# Editing a minibinder against acylphosphatase

The target is acylphosphatase from Lentisphaerota.

Target sequence: MKIQYEAYLVKITGRVTGVGFRYCTRDFVGQFSEVRGYVRNVASGEVEVLLQGKKEHLDVILAWLAHGPSYARVDEIKINIIPLSDELGYFKIK

Starting binder: DNNSTETKRKPKRDENGTEIGVILFEENGKARLLIYAFPPGSPKVGPVSILLSELTDEAIKEIAKKLGISEEELRELIEEVLSQ

Co-folded model of the target and the binder:
Amino acid sequence: MKIQYEAYLVKITGRVTGVGFRYCTRDFVGQFSEVRGYVRNVASGEVEVLLQGKKEHLDVILAWLAHGPSYARVDEIKINIIPLSDELGYFKIK
Amino acid sequence: DNNSTETKRKPKRDENGTEIGVILFEENGKARLLIYAFPPGSPKVGPVSILLSELTDEAIKEIAKKLGISEEELRELIEEVLSQ
């Protein structure tokens, strides 16, 4: 029996800056205490989320990000698989 | 190594106010669908992940039933995502 771990670098565009997106993301991801990574603004209308953890948990987080919090409008989501890293701490806002 | 540049998403709101979405992305060289239903408020049922190569009529029926969504709307969203 294998629990699959993955890491995703997620790019999100839309009305996602200045609307509490990072705060809501931290709170949502925090429900999965083992998930590592960060959320940060990259540019106006663009947020980057790094996620590492159990694939089952990450699938839930990806779906939530695609929907977005009520103040946001997610226009696009880009999911890139990246190598697992031992260097990541608890999920945080950067 | 990490060169998936094709993520496609098609959301839709059903008659009950639930957002239904299909996300297509590449994982380890294979196409994968992440299918979700987000009712008003918080989602109660987690999303379903499936390889595109394993997607059958029976799988679509099972996914729609699990998520509590219309099979017809799910098929439409999958078709839209695949046609991009």

All structures, and the effect of each sequence change, come from computation rather than measurement.

## Step 1: Y36F

Problem: Binder Y36, on strand 3, packs against the target's helical A63 and A66. What affinity change is expected for Y36F relative to the parent (the best design so far, here the starting binder)?

Solution: A decrease, so the parent stays. The variant cannot be placed reliably on the target. Only a hydroxyl is removed, and the parent's contacts do not explain its importance.

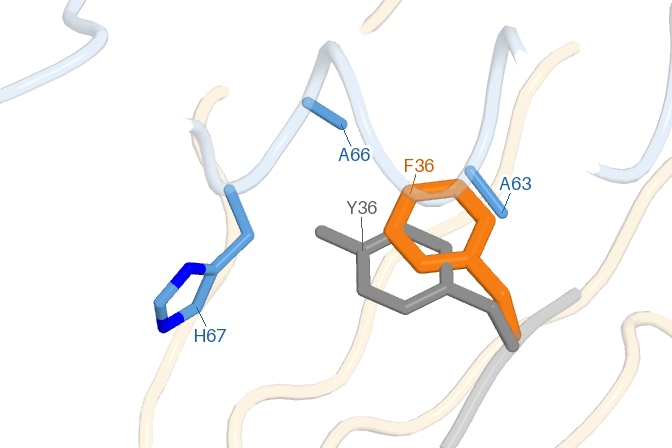
Y36F near target A63, A66 and H67, with the old side chain gray, the new one orange and target residues blue. These views use one predicted model apiece and draw its polar contacts as dashes; some don't hold up in repeat predictions, and the text doesn't count them.

## Step 2: F38L

Problem: Binder F38, also on strand 3, lies against target W64 and H67. Is the F38L variant predicted to bind more tightly than the parent?

Solution: No; predicted binding is far weaker, and no trustworthy complex emerges. Leucine is hydrophobic too, but probably cannot replace a flat ring's fit against these aromatic side chains.

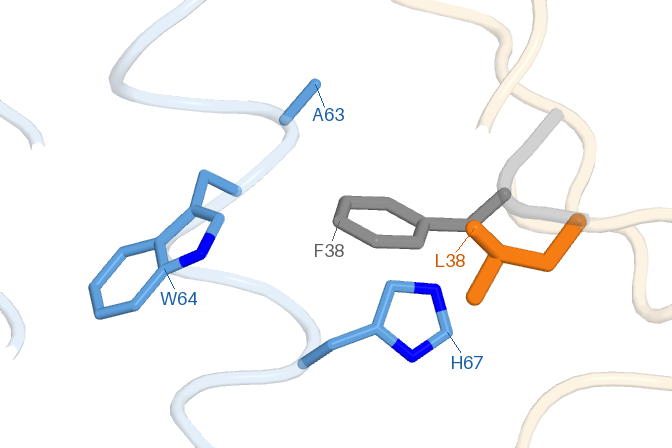
F38L beside target A63, W64 and H67.

## Step 3: E27A and F38R

Problem: Binder E27, on strand 2, forms a salt bridge with target K55, hydrogen-bonds to Y8 and packs on I81, though near the like-charged E6. Binder F38 meets target W64 and H67. True or false: the E27A/F38R variant and the parent are predicted to bind about equally.

Solution: False; the variant is predicted to bind far worse, and its position is uncertain. Losing the glutamate's polar bonds, swapping the ring for a charge, or both could be responsible.

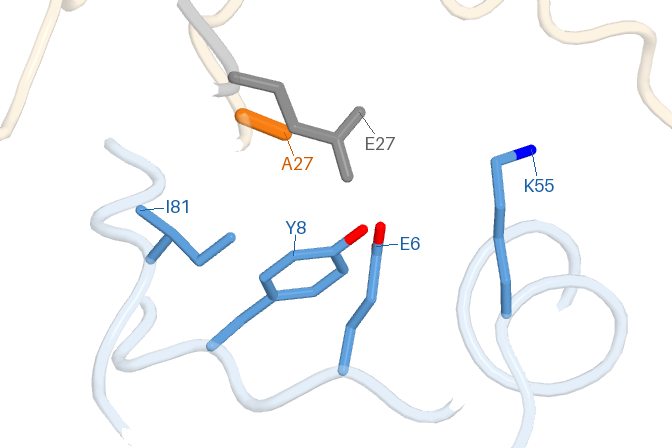
E27A among target E6, Y8, K55 and I81.

## Step 4: L34P

Problem: Binder L34, on strand 3, rests on the target's helical D59 and L62. Where does L34P stand relative to the parent in predicted binding?

Solution: Far behind, with no dependable placement. Proline lacks a backbone NH and fits strands poorly, so it may distort the sheet as well as remove leucine's packing.

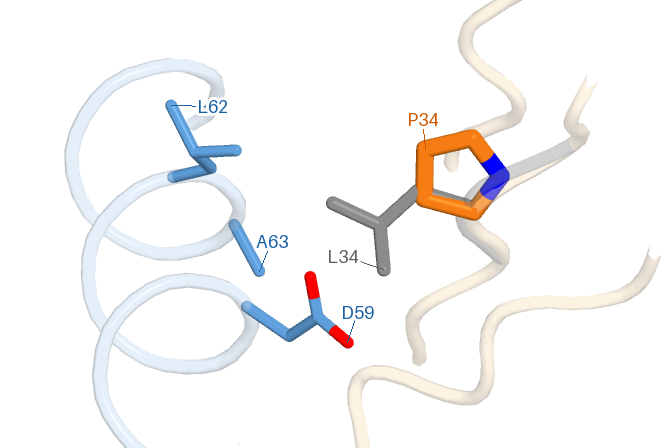
L34P laid onto the parent's pose, with target D59, L62 and A63.

## Step 5: P11K and G46Q

Problem: Neither binder P11, on strand 1, nor G46, in a loop, contacts the target steadily. How is affinity expected to change with P11K and G46Q together?

Solution: It increases, and this variant becomes the parent. K11 grazes target V74, Q46 grazes target V60, and binder R9 stops packing on target A66. Such light contacts hardly explain the gain. Replacing proline may favor the strand, but neither edit is tested alone.

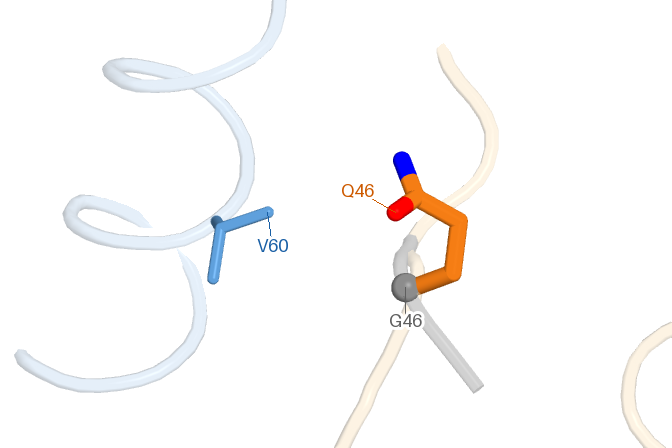
G46Q near target V60.

## Step 6: V45E

Problem: Binder V45 sits in a loop without lasting target contact. Does the prediction show V45E binding more tightly than the parent?

Solution: No; predicted binding is weaker. E45 makes no lasting contact either, so the interface offers no direct explanation. The loop's shape or charge may matter.

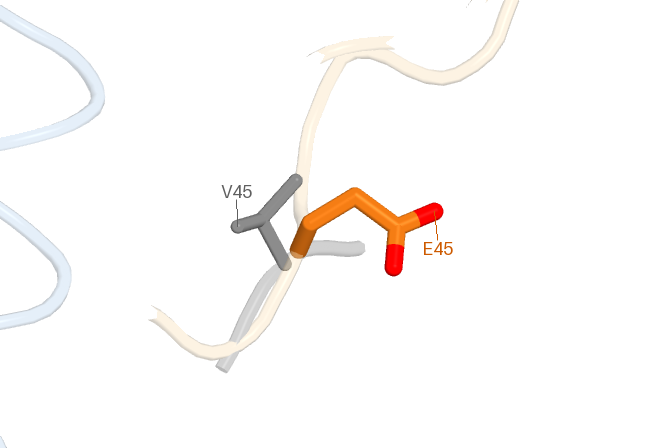
V45E, with no target residue close enough to draw.

## Step 7: K11I and F38Y

Problem: Binder K11 brushes target V74, while F38 packs on target A63, W64 and H67. Claim: the K11I/F38Y variant and the parent have about equal predicted affinity. True or false?

Solution: False; the variant's is lower. I11 has no consistent contact, and Y38 keeps only target H67. Binder F25 gains packing on target Y8, while R9 loses it on target I77. The added hydroxyl may shift the ring away from W64, though K11I could share the blame.

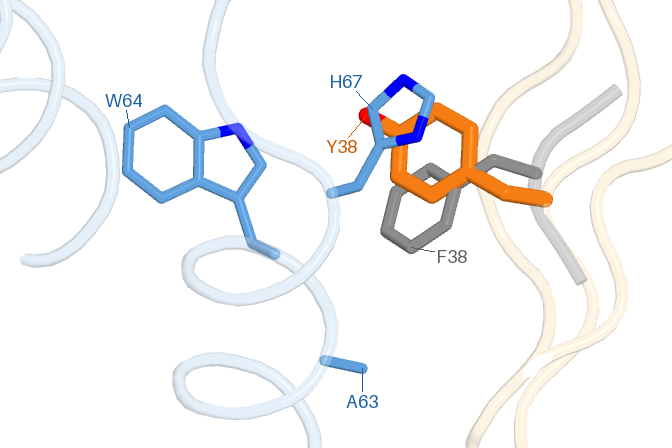
F38Y beside target A63, W64 and H67.

## Step 8: Q46V

Problem: Binder loop residue Q46 only skims target V60. Where does the prediction place Q46V relative to the parent?

Solution: Level with it, so the parent stays. V46 has no steady contact. Elsewhere, binder F25 and E27 gain packing on target Y8, and binder N28 hydrogen-bonds to target E6, without net benefit. Glutamine's light touch seems dispensable.

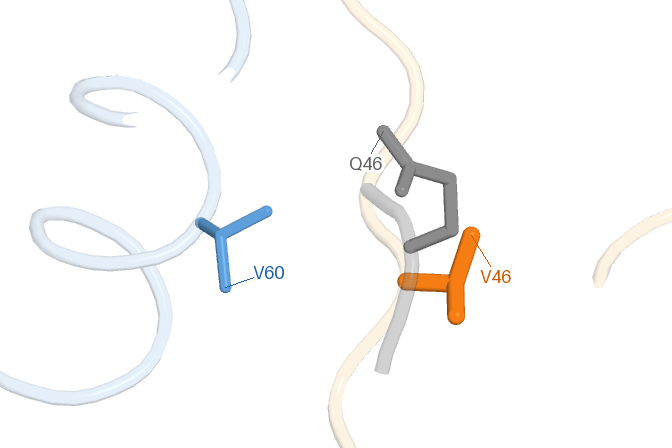
Q46V near target V60.

## Step 9: T7D and F25V

Problem: Binder loop residue T7 packs along the target strand at I77, K78 and I79 and hydrogen-bonds to I79's backbone. Binder F25, on strand 2, also packs on target I79. What is the expected affinity change for T7D with F25V?

Solution: A large decrease, with no reliable arrangement of the complex. Aspartate brings charge beside the isoleucines, and valine has less reach than phenylalanine. Either could undermine this hydrophobic patch.

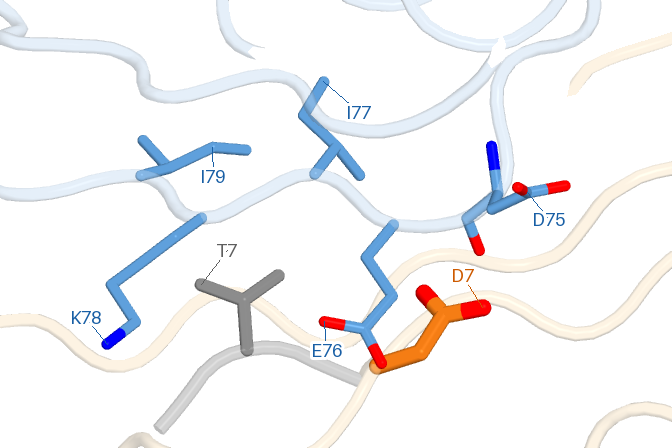
T7D laid onto the parent's pose, with target D75, E76, I77, K78 and I79.

## Step 10: E19K and V45Y

Problem: Binder E19, on strand 2, hydrogen-bonds to target H67 and packs against it; V45 has no regular partner. Is the E19K/V45Y variant expected to bind more tightly than the parent?

Solution: No; predicted binding is far weaker and the placement unclear. Lysine cannot accept a hydrogen bond from histidine as glutamate can, but the bulky tyrosine may also disturb its loop.

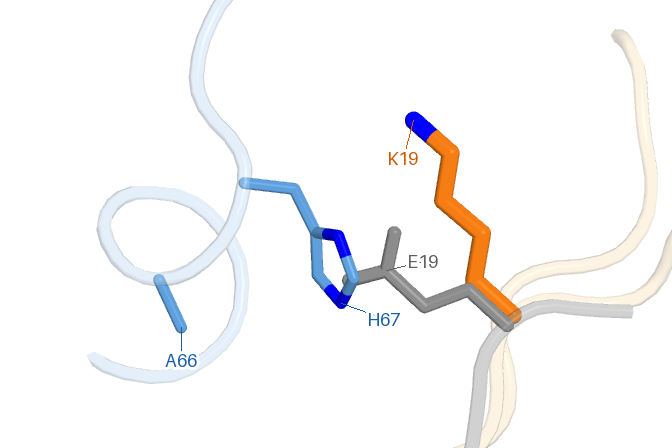
E19K near target A66 and H67.

## Step 11: L34M

Problem: Binder L34 packs on target D59 and L62. True or false: the L34M variant and the parent are predicted to bind about equally.

Solution: False; the variant is predicted to bind far worse. M34 touches the same residues, so the contacts do not account for the drop. Leucine's compact, branched shape may fit better than a flexible chain.

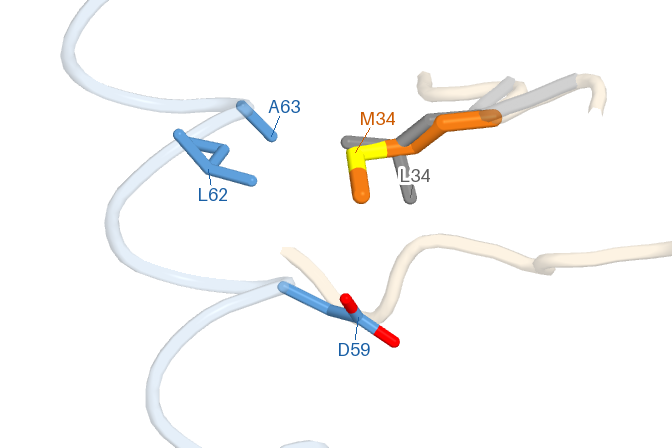
L34M against target D59, L62 and A63.

## Step 12: I23A and E27S

Problem: Binder I23, on strand 2, lightly touches target L62, A66, I77 and I79. Binder E27 bonds with target Y8 and K55, packs on I81 and lies near E6. Where does I23A/E27S stand against the parent in predicted binding?

Solution: Behind it. A23 has no steady contact and S27 keeps only target I81, although binder F25 gains target Y8. Lost hydrophobic filling and lost polar bonds are both plausible causes.

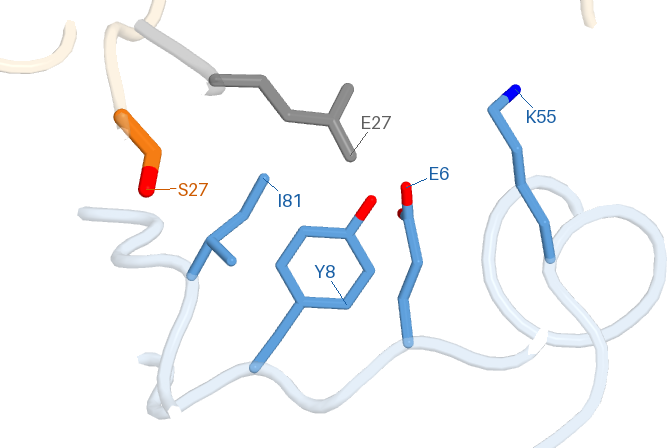
E27S among target E6, Y8, K55 and I81.

## Step 13: E27Q and V45G

Problem: Binder E27 pairs with target K55 and Y8 and rests on I81, close to the acidic E6; binder V45 has no steady partner. What affinity change is expected for E27Q with V45G?

Solution: A decrease. Q27 keeps target I81 and hydrogen-bonds to E6, but loses K55 and Y8; G45 stays out of contact. Binder F25, L34 and P43 gain packing on target Y8, A63 and H67, respectively. The lost bonds may outweigh the relief from repulsion, or glycine may loosen the loop.

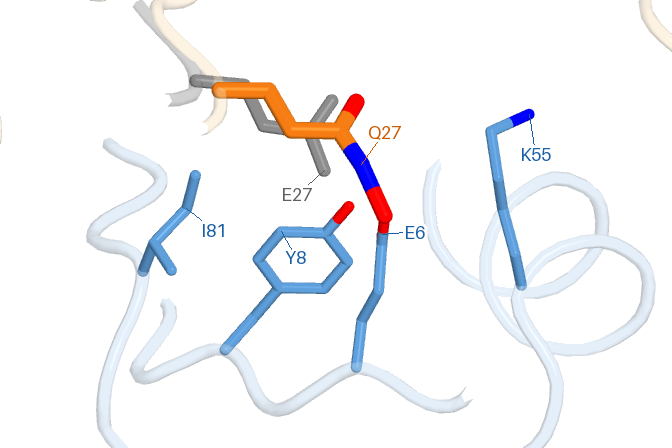
E27Q among target E6, Y8, K55 and I81.

## Step 14: L34R

Problem: Binder L34 lies against target L62 and the acidic D59. Is L34R predicted to bind more tightly than the parent?

Solution: No; predicted binding is weaker. The binder sits differently, and R34 finds no stable partner, not even target D59. A long, charged side chain seems unable to replace leucine's fit.

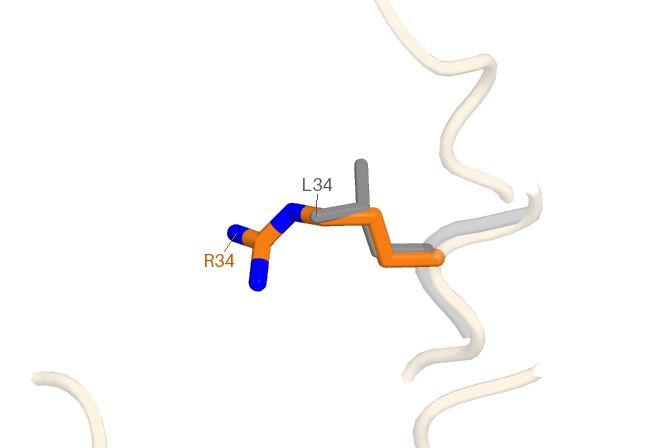
L34R, with the parent laid onto the new pose and no target residue close enough to draw.

## Step 15: N28H

Problem: Binder N28, in the loop after strand 2, just reaches target E6 and I81. Claim: the N28H variant and the parent have about equal predicted affinity. True or false?

Solution: False; the variant is predicted to bind far better and becomes the parent. H28 hydrogen-bonds to target E6 and packs against it, while binder F25 gains target Y8. Histidine's ring probably suits this glutamate by offering both a hydrogen-bond donor and a broad surface.

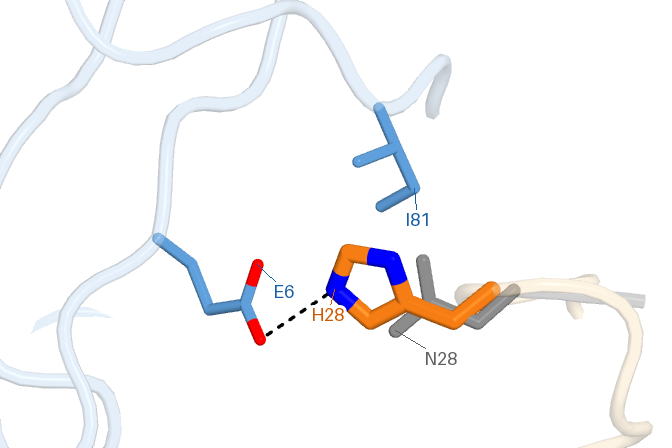
N28H near target E6 and I81.

## Step 16: F25L and L34F

Problem: Binder F25 now packs on target Y8 and I79, and L34 on target D59 and L62. Where does F25L/L34F fall relative to the parent in predicted binding?

Solution: Far behind. L25 only grazes target I79 and I81, while F34 adds target A63. Binder T7, H28 and R32 lose packing on target I77, E6 and K55, respectively. Binder R9 gains a hydrogen bond to target D75's backbone, and I23 packs on target I79. Moving the ring between positions may upset the fit, but the edits cannot be separated.

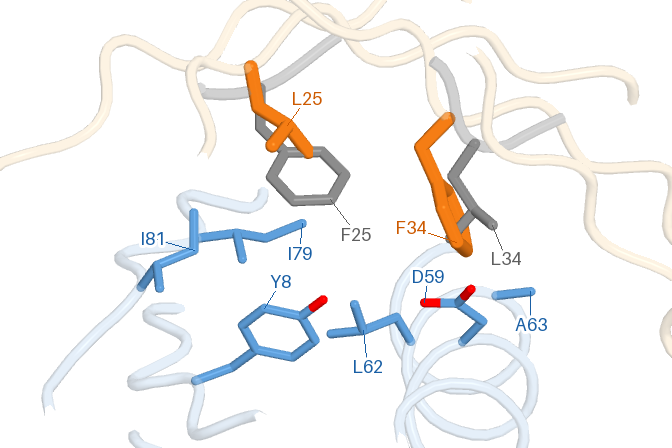
L34F and F25L with target Y8, D59, L62, A63, I79 and I81.

## Step 17: F25Y and F38I

Problem: Binder F25 rests on target Y8 and I79, and F38 on target A63, W64 and H67. How is affinity expected to change with F25Y and F38I?

Solution: It decreases. Y25 keeps target I79 and trades Y8 for a hydrogen bond to K55. I38 retains only target H67, while binder V45 gains target V60. Losing W64 is a plausible cause, echoing step 7, though F25Y may contribute.

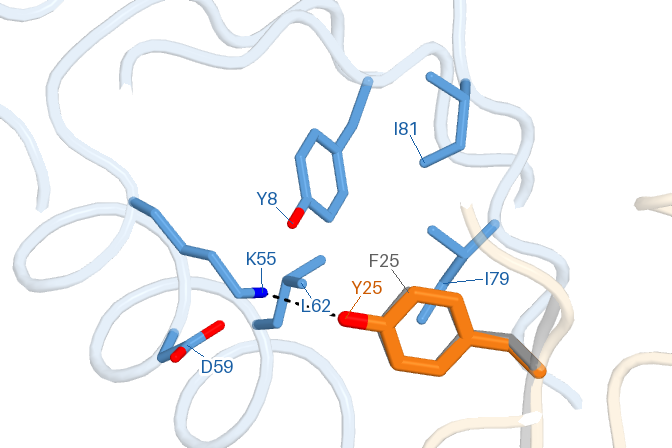
F25Y among target Y8, K55, D59, L62, I79 and I81.

## Step 18: R9M

Problem: Binder R9, on strand 1, hydrogen-bonds to the backbone of target A66 and V74 and packs on I77. Is R9M predicted to bind more tightly than the parent?

Solution: Yes, and it becomes the parent. M9 packs on target A66, E76 and I77, while binder K11 takes over the hydrogen bonds to A66 and V74. Binder F25 loses target Y8. The likely benefit is a division of labor: methionine supplies nonpolar packing and lysine satisfies the backbone.

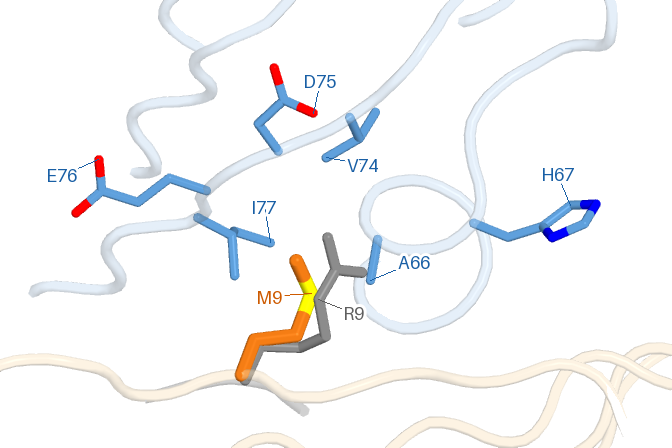
R9M among target A66, H67, V74, D75, E76 and I77.

## Step 19: Q46L

Problem: Binder Q46 brushes target V60. True or false: the Q46L variant and the parent are predicted to bind about equally.

Solution: True, so the parent stays. L46 also only brushes target V60. As with valine, a hydrophobic side chain apparently gains little at this peripheral position.

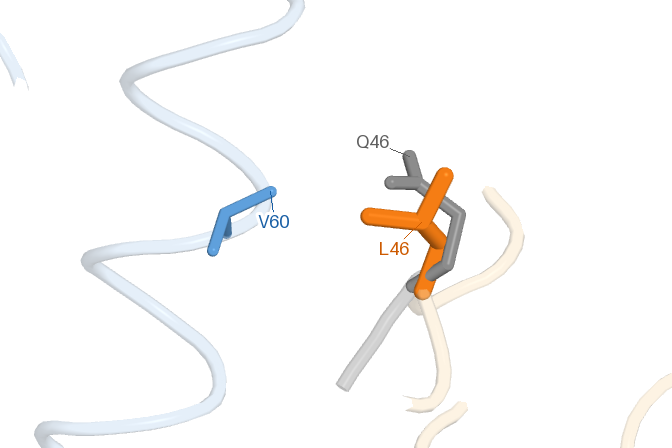
Q46L near target V60.

## The best design and what the target wants

The best design comes from step 18. It carries R9M, P11K, N28H and G46Q, has a confidently modelled interface, and is predicted to bind far better than the starting binder.

Final sequence: DNNSTETKMKKKRDENGTEIGVILFEEHGKARLLIYAFPPGSPKVQPVSILLSELTDEAIKEIAKKLGISEEELRELIEEVLSQ

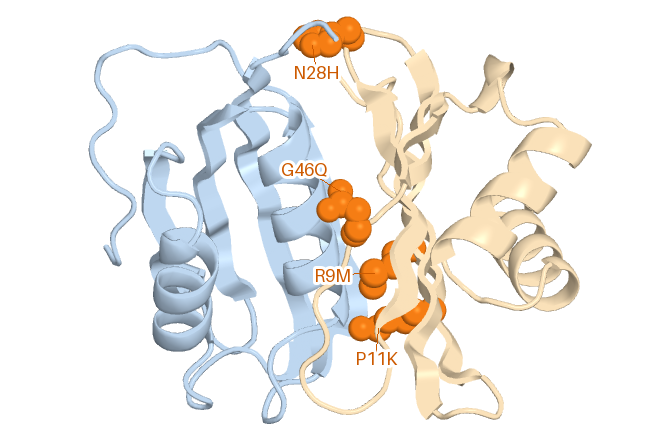
The final complex, with the target pale blue, the binder pale orange and side chains that differ from the start as orange spheres.

Against the target helix, the predictions favor binder L34 on D59 and L62, Y36 on A63 and A66, and F38 on W64 and H67. Exact shape seems to matter, since even L34M, Y36F and F38L lower predicted affinity. Binder I23 and P47 add nonpolar packing on this helix.

Along the target's I77–I81 strand, they favor uncharged packing from binder T7, M9 and F25, with K11 donating hydrogen bonds to the backbone of target A66 and V74. For polar partners, they favor binder H28 at target E6, E27 at target K55 and Y8, and E19 at target H67. Binder R32 also bonds with target D59 and Y8. The evidence for T7, E19, I23, F25 and E27 comes only from paired edits.

The predictions argue against replacing L34, shrinking F38, removing Y36's hydroxyl or putting glutamate at binder position 45. Position 46 accepts glutamine, valine or leucine about equally.